The binder covered a patch of β-strands and loops on pyrimidine/purine nucleoside phosphorylase from Enterobacteriaceae. This surface offered aromatic rings, accessible backbone groups and a scattering of polar and charged side chains. An 88-residue minibinder lay across it, making most of its contacts through helix 2, with helices 1 and 3 also reaching the target.

Target sequence: MLQSNEYFSGKVKSIGFTSSSTGRASVGVMEPGEYTFGTAQPEEMTVISGALHVLLPGETEWKTYEAGQLFNVPGHSEFHLQVADTTTYLCRYL

Starting binder: DQLMRELAGQLRKFIRAIEEGQDETLLNHAYVVYTYVWALRGRVKNEDFERFSAFAERVLRAGRLMIEEEKAEGLSLAKRILAFLEGQ

Folding the sequences together gives this model.
């Protein structure tokens, strides 16, 4: 079943789903802003359009991921995002 | 302030889902609660964050397992976070 979620006063919206190609996943859109997301389990984030400026757990340098690039976040953790322009993504829950 | 209002709203959705037996939405509500609690780090006393992050783990466990005992525990802890937020 498709499950819609809204974060941060509607600035981030996603649709959760499960498919044979992705497993449990979400596809979403982030408006410009700064966000912190908690990760209960490992996640694979793929940028579809736009860019995410990301600070991963244990790192001191921000890294930019653009369309087609992906990054992994460990579970029981969190990551920080800066979004300069509307960006879309796929998140797989591992 | 706005983050706390968002968290309170999502906690109410999680609580309502349990009370109305809407198991298919429970995990999604639990994930949003989990994220918002982590977003509070540095915005509340560290002792409150540590407590609420532990509660959020149990809320998420309730959404994953959907066993009556785990749902009851998650409900109880979600209500405790909500009560704290409403007392601010």
């Amino acid at each position: 079943m498709l499950q819609s979620n809204e974060y941060f006063s509607g600035k981030v919206k996603s649709i959760g789903f499960t498919s044979s190609s992705t497993g449990r996943a979400s596809v979403g859109v982030m408006e410009p802003g700064e966000y912190t997301f908690g990760t209960a389990q490992p996640e694979e984030m793929t940028v579809i359009s736009g860019a995410l400026h990301v600070l991963l757990p244990g790192e001191t340098e921000w890294k930019t991921y653009e369309a087609g690039q992906l990054f992994n976040v460990p579970g029981h953790s969190e990551f920080h995002l800066q979004v300069a322009d509307t960006t879309t993504y796929l998140c797989r829950y591992l | 302030d706005q983050l706390m209002r968002e968290l309170a709203g999502q906690l109410r959705k999680f609580i309502r889902a349990i009370e109305e037996g809407q198991d298919e939405t429970l995990l999604n509500h639990a994930y949003v609660v989990y994220t918002y609690v982590w977003a509070l780090r540095g915005r509340v006393k560290n002792e409150d964050f540590e407590r609420f992050s532990a509660f959020a783990e149990r809320v998420l466990r309730a959404g994953r397992l959907m066993i009556e005992e785990e749902k009851a525990e998650g409900l109880s802890l979600a209500k405790r976070i909500l009560a704290f937020l409403e007392g601010q």

All structures and outcomes here came from computation, so they are plausible predictions that no experiment has checked. Each candidate was made from the current lead, the best design up to that point, and compared with it.

## Candidate 1: Trp38Tyr

The binder's Trp38, on helix 2, rested against target Gly38 and Glu78. Exchanging it for tyrosine was disfavored by the calculation. No reliable pose emerged, though the smaller ring may have covered this patch less well.

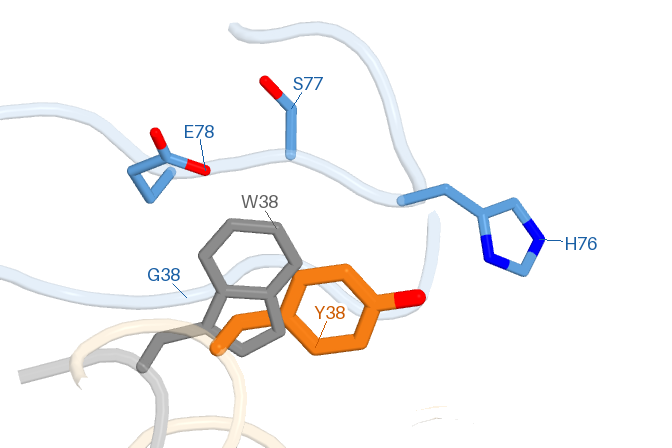
Trp38Tyr, with the old side chain in gray, the new one in orange, and target Gly38, His76, Ser77 and Glu78 in blue. These views use one predicted model apiece and draw its polar contacts as dashes; the discussion ignores those that don't recur across predictions.

## Candidate 2: Leu60Ala

On helix 3, Leu60 leaned on the target's Ala40. With alanine there, the modelled interface improved, and this candidate became the current lead. Ala60 had no stable contact, but the binder shifted: its Gln2 and Glu6 lost hydrogen bonds to target Ser9, and Gln2 reached target Phe8 and the backbone of Glu34 and Thr36. Removing bulk probably let the helices settle differently.

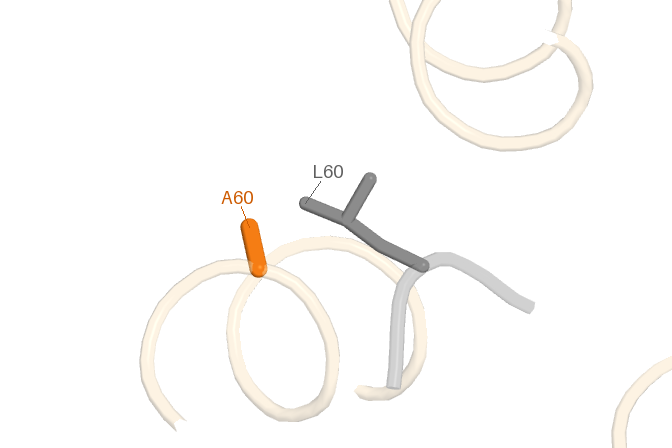
Leu60Ala, with the old binder overlaid on the new pose and no target residue near enough to draw.

## Candidate 3: Asn28Gln + Tyr34Gln

Binder Asn28 touched target Gln3 and hydrogen-bonded to Asn5, while binder Tyr34 lay against target Ala40. The pair of mutations was strongly disfavored. In a shifted pose, Gln28 bonded to the backbone of target Ser4, and Gln34 still met Ala40. Either the longer amide or the missing ring could have been responsible.

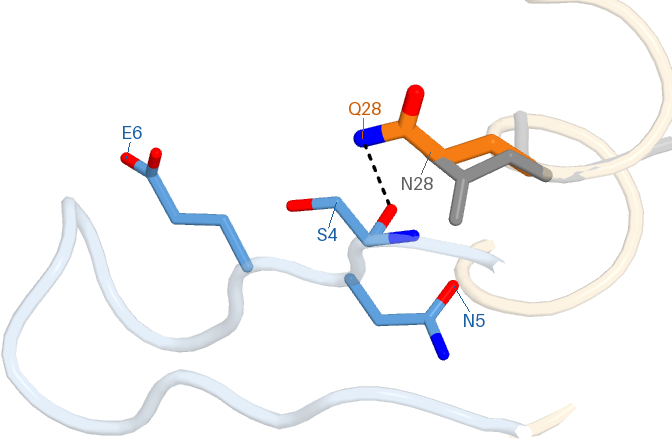
Asn28Gln beside target Ser4, Asn5 and Glu6, with the old binder overlaid on the new pose.

## Candidate 4: Tyr36Thr

The binder's Tyr36 nestled against the target's Tyr7 and Phe37. Threonine made the modelled interface deteriorate sharply, and the binder could not be placed with confidence. A short, branched side chain probably could not replace the contact between aromatic rings.

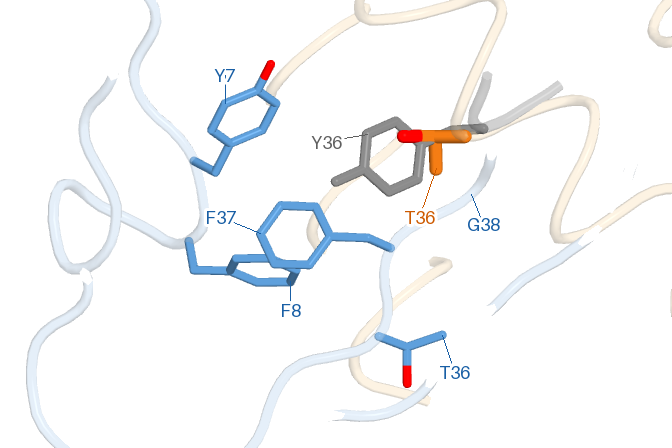
Tyr36Thr near target Tyr7, Phe8 and Phe37.

## Candidate 5: Tyr36Leu

The same tyrosine, lying on target Tyr7 and Phe37, was changed to leucine. The calculation disfavored this mutation. Leu36 found no lasting contact, although binder Lys13 gained a hydrogen bond to the backbone of target Glu6. Hydrophobicity alone seemed insufficient without tyrosine's shape and reach.

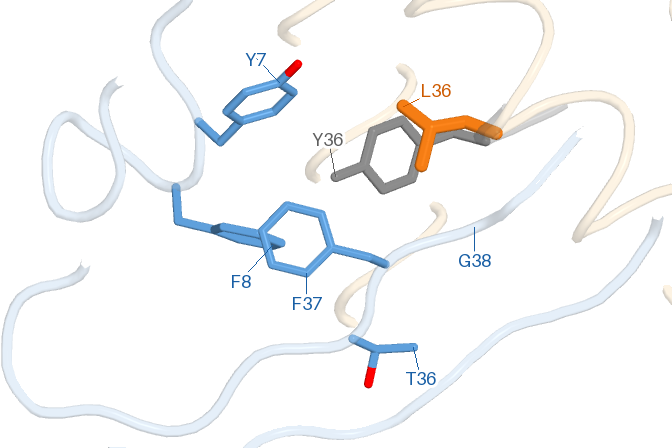
Tyr36Leu near target Tyr7, Phe8 and Phe37.

## Candidate 6: Asn28Thr + Tyr36Leu

These mutations replaced Asn28, which met target Gln3 and Asn5, and Tyr36, which met target Tyr7 and Phe37. The modelled interface deteriorated greatly, leaving no dependable pose. Tyr36Leu alone had cost less, suggesting that threonine added to the damage.

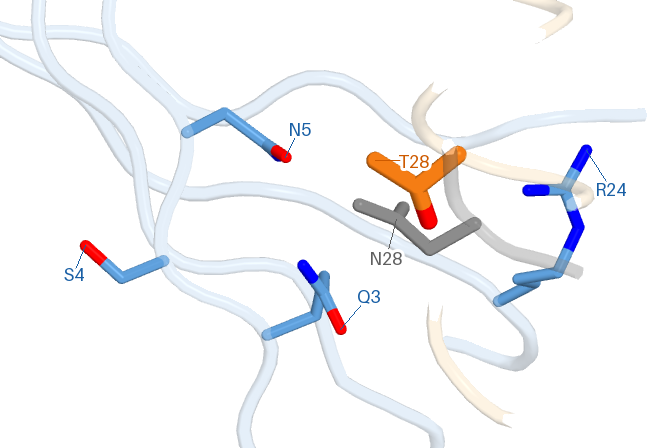
Asn28Thr among target Gln3, Ser4, Asn5 and Arg24.

## Candidate 7: Gln2Ile + Tyr36Ile

Binder Gln2 touched target Phe8 and bonded to the backbone of Glu34 and Thr36; binder Tyr36 sat against target Tyr7 and Phe37. Isoleucine at both positions was heavily disfavored, and the pose was uncertain. Isoleucine supplies neither side-chain hydrogen bonds nor a ring, but the two losses could not be separated.

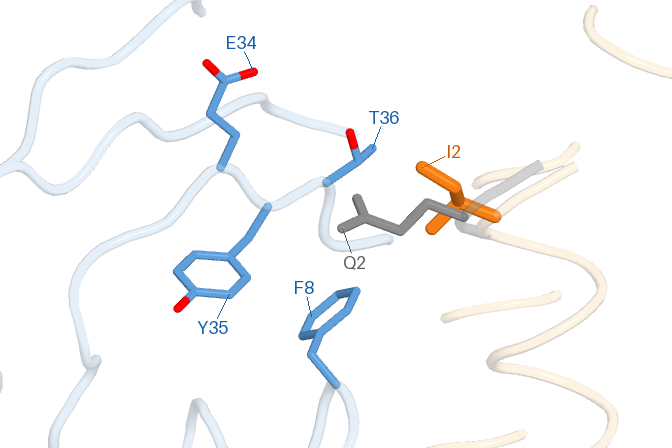
Gln2Ile near target Phe8, Glu34 and Thr36, with the variant overlaid on the earlier pose.

## Candidate 8: Glu24Asp

Early in helix 2, Glu24 lay against target Met1 and used its backbone to hydrogen-bond to target Gln3. Shortening it to aspartate left the modelled interface about as good as before, and the lead was retained. Asp24 kept both contacts, which apparently did not require the longer side chain.

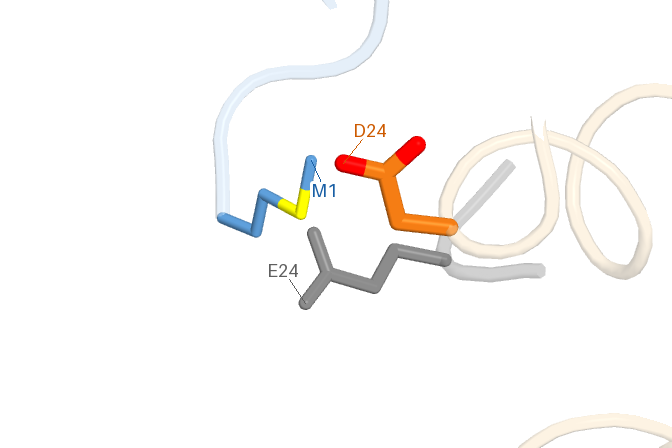
Glu24Asp beside target Met1.

## Candidate 9: Asn28His

This time Asn28, the partner of target Gln3 and Asn5, was mutated alone. Histidine was strongly disfavored by the calculation. There was no trustworthy pose to inspect, but its ring may have been too bulky for this polar site.

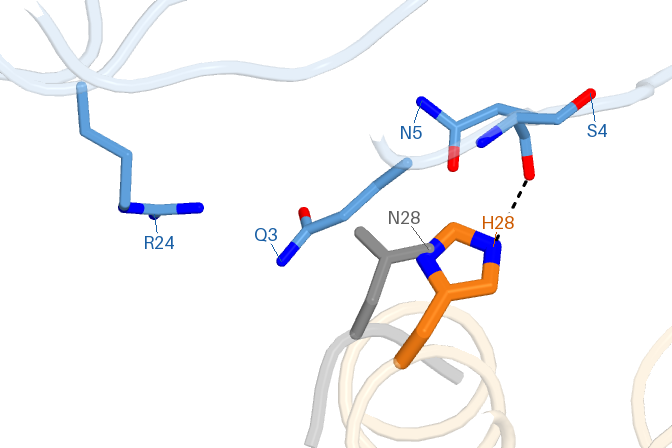
Asn28His among target Gln3, Ser4, Asn5 and Arg24.

## Candidate 10: Ala39Ile

Ala39, on helix 2, only grazed the target's Gly38, Ser77 and Glu78. The modelled interface improved greatly with isoleucine, and the mutation was carried forward. Ile39 pressed against target Phe8 and Thr36 in a shifted pose. Binder Leu3 also reached Phe8, while binder Gln2 left its previous partners and, along with Glu6, regained hydrogen bonding to target Ser9. The larger nonpolar side chain likely filled unused space beside the phenylalanine ring.

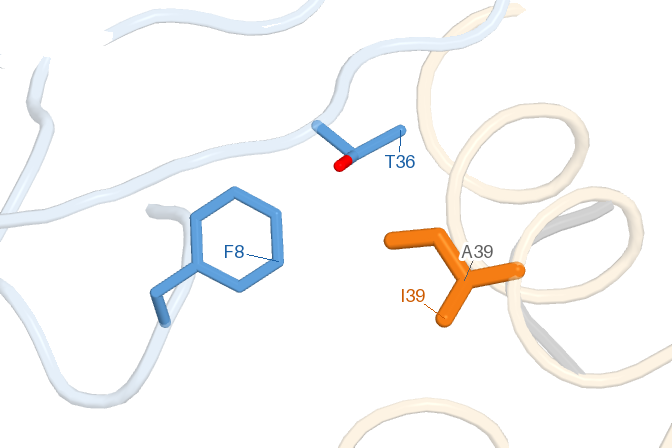
Ala39Ile with target Phe8 and Thr36, the old binder overlaid on the new pose.

## Candidate 11: Ala60Leu

Binder Ala60 now touched target Gln41. Restoring the original leucine was disfavored. Leu60 returned to target Ala40, but binder Tyr31 lost contact with target Thr39 and its bond to Ala40's backbone. Bulk here seemed to disturb neighboring interactions.

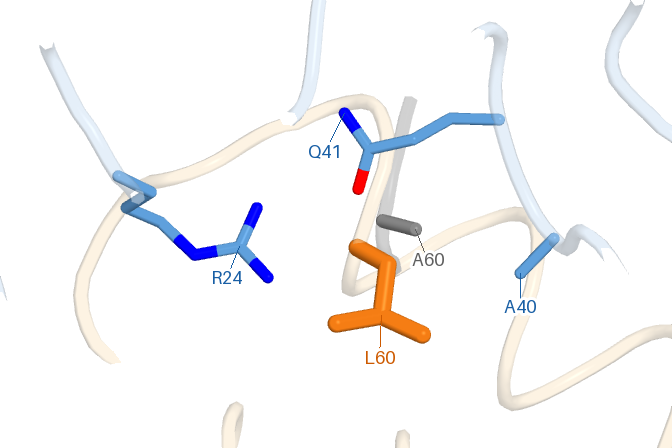
Ala60Leu near target Arg24, Ala40 and Gln41.

## Candidate 12: Glu57Leu

Glu57, on helix 3, lay against target Ala40 and His76 and hydrogen-bonded to the histidine. Leucine brought a large deterioration in the modelled interface. It merely brushed target Ala40 and Gln41, so losing the polar link to His76 was the likely cause, despite new bonds elsewhere.

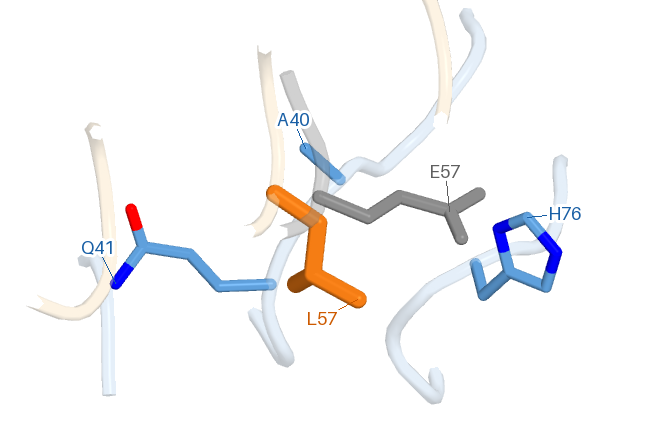
Glu57Leu near target Ala40, Gln41 and His76.

## Candidate 13: Ala60Asp

Aspartate replaced the small Ala60 next to target Gln41. The calculation strongly disfavored it. Asp60 formed a salt bridge with target Arg24 and touched Ala40 and Gln41, yet binder Tyr31 lost the same contacts as it had with Leu60. Crowding and the cost of stripping water from a charge may have outweighed the bridge.

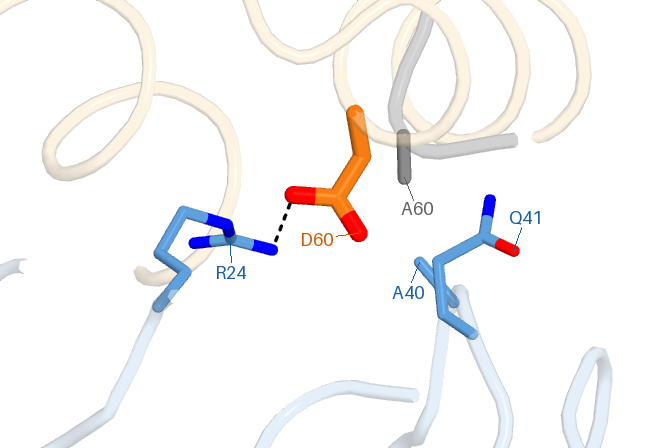
Ala60Asp near target Arg24, Ala40 and Gln41.

## Candidate 14: Asn28Asp

In the current lead, Asn28 hydrogen-bonded to target Gln3 and Asn5. Aspartate was favored, and this candidate took over as lead. Asp28 still touched Gln3 and bonded to Asn5, and it added a salt bridge with target Arg24. It probably succeeded by supplying a complementary charge while preserving asparagine's shape, which glutamine, threonine and histidine had all altered.

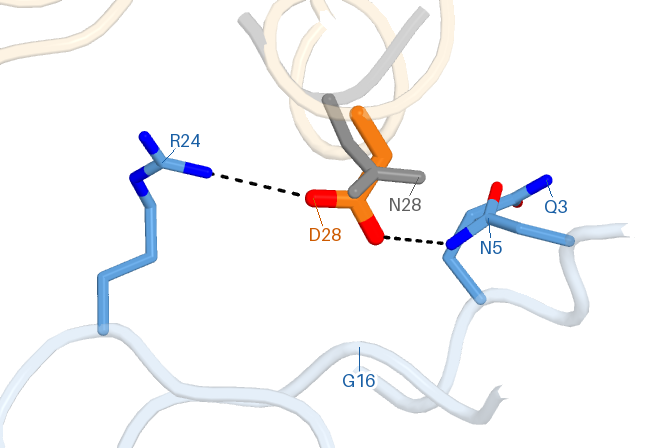
Asn28Asp among target Gln3, Asn5, Gly16 and Arg24.

## Candidate 15: Arg41Glu

Arg41, on helix 2, made only glancing contact with target Glu78. When its charge was reversed, the modelled interface deteriorated severely. Glu41 had no consistent partner, and the pose shifted, costing helix 1 hydrogen bonds to target Ser9. Repulsion from Glu78 was a plausible cause, since charges act beyond touching distance.

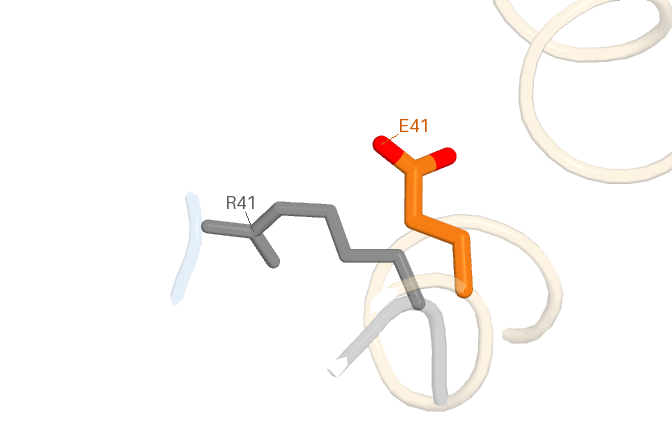
Arg41Glu, with the old binder overlaid on the new pose and no target residue near enough to draw.

## Candidate 16: Tyr31Asn + Ser53Leu

Binder Tyr31 spread across target Thr39, Ala40, Gln41, Glu43 and Tyr93, hydrogen-bonding to Glu43 and the loop backbone. Ser53, on helix 3, had no regular target contact. Together the mutations were favored by the calculation, and both entered the lead. Asn31 hydrogen-bonded to target Tyr93, while Leu53 stayed off the interface. The contacts did not explain the gain; leucine might have stabilized its helix, but neither mutation was tried alone.

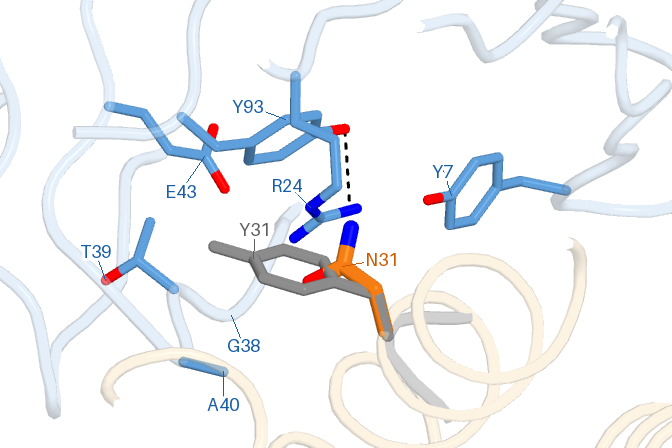
Tyr31Asn with target residues including Thr39, Ala40, Glu43 and Tyr93.

## Candidate 17: Glu24Arg

Binder Glu24, resting on target Met1, was given the opposite charge. The calculation was essentially indifferent, so the lead stood. Arg24 also lay against Met1, suggesting that charge mattered little to this contact.

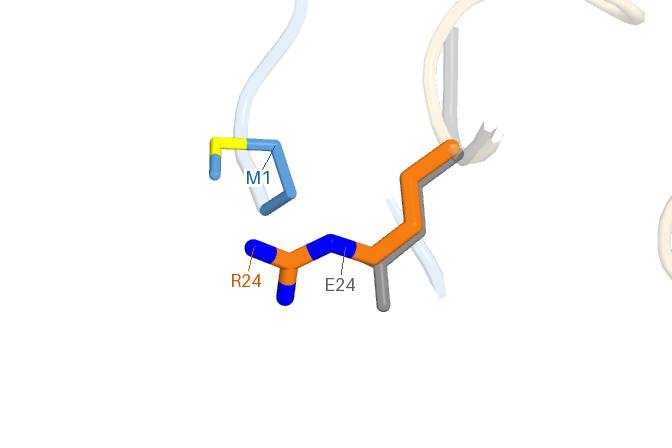
Glu24Arg beside target Met1.

## Candidate 18: Arg61Ile

On helix 3, Arg61 had no persistent contact with the target. Isoleucine made no appreciable difference to the modelled interface and was not kept. It only skimmed target Ala40 and Gln41, probably too lightly to matter.

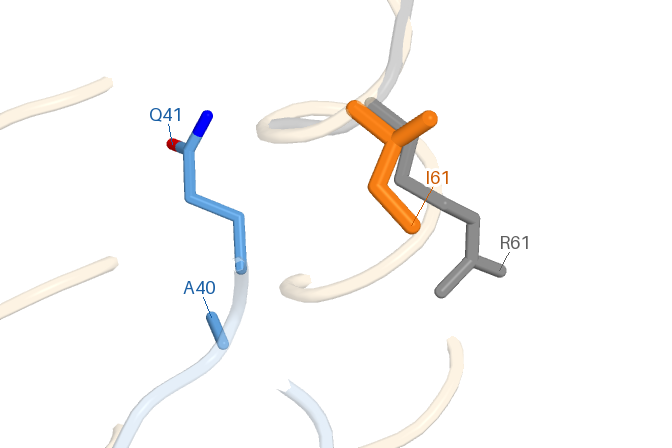
Arg61Ile near target Ala40 and Gln41.

## Candidate 19: Glu6Ile + Glu24Leu

The binder's Glu6 hydrogen-bonded to the backbone of target Phe8 and Ser9 and to the serine's side chain, while its Glu24 touched target Met1. This combination was strongly disfavored. Ile6 met target Tyr7 and Phe8 without those bonds, Leu24 had no stable contact, and binder Gln2 and Leu3 lost their hold on the loop. Since position 24 had tolerated other residues, Glu6Ile was the likelier cause, though it was not isolated.

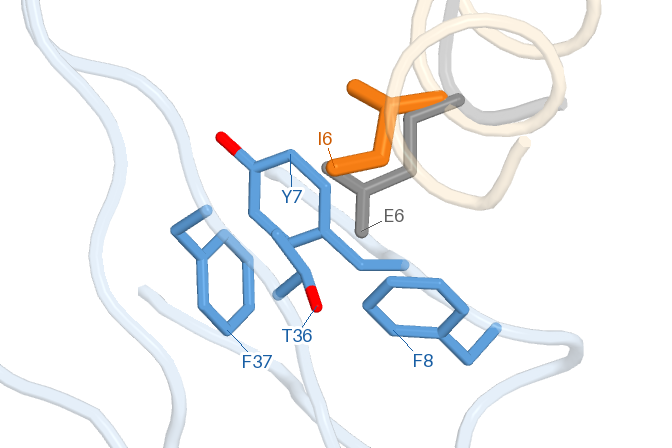
Glu6Ile near target Tyr7, Phe8, Thr36 and Phe37, with the old binder overlaid on the new pose.

## The best design and the target's preferences

Candidate 16 was the best overall, carrying Asn28Asp + Tyr31Asn + Ala39Ile + Ser53Leu + Leu60Ala. It ranked far above the start, and its interface was predicted with confidence.

Final binder: DQLMRELAGQLRKFIRAIEEGQDETLLDHANVVYTYVWILRGRVKNEDFERFLAFAERVARAGRLMIEEEKAEGLSLAKRILAFLEGQ

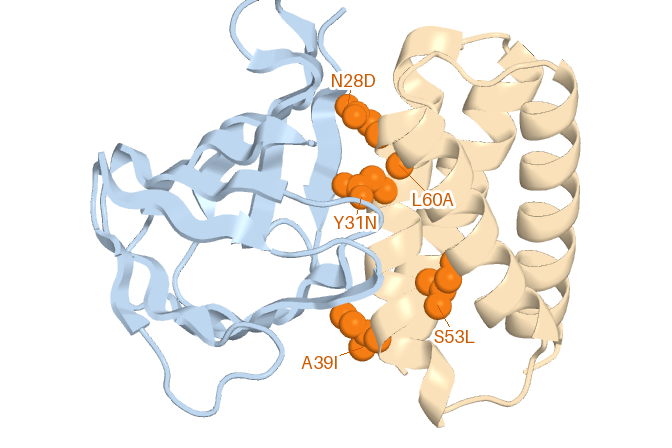
The final complex, with the target in pale blue, the binder in pale orange and side chains that differ from the start as orange spheres.

The predictions favored a binder whose helix 2 matched both the nonpolar and the polar parts of this surface. That meant a substantial nonpolar side chain at 39 against target Phe8 and Thr36, tyrosine at 36 beside the target's aromatic cluster, and tryptophan at 38 over target Gly38 and His76 to Glu78. Position 28 did best with a short acid reaching target Asn5 and Arg24. Binder Val32, Tyr34 and Thr35 filled out the interface but were never varied alone, and Asn31 and Leu53 were supported only as a pair.

On the flanking helices, the predictions favored glutamate at 57 for target His76, a small alanine at 60 and, less certainly, a hydrogen-bonding residue at 6 for the target's Phe8–Ser9 loop. Binder positions 24 and 61 tolerated the single mutations tried. The changes to avoid were shrinking the aromatics at 36 and 38, reshaping 28, enlarging 60, placing an acid at 41, and trading the polar contact at 57 for a hydrophobic side chain.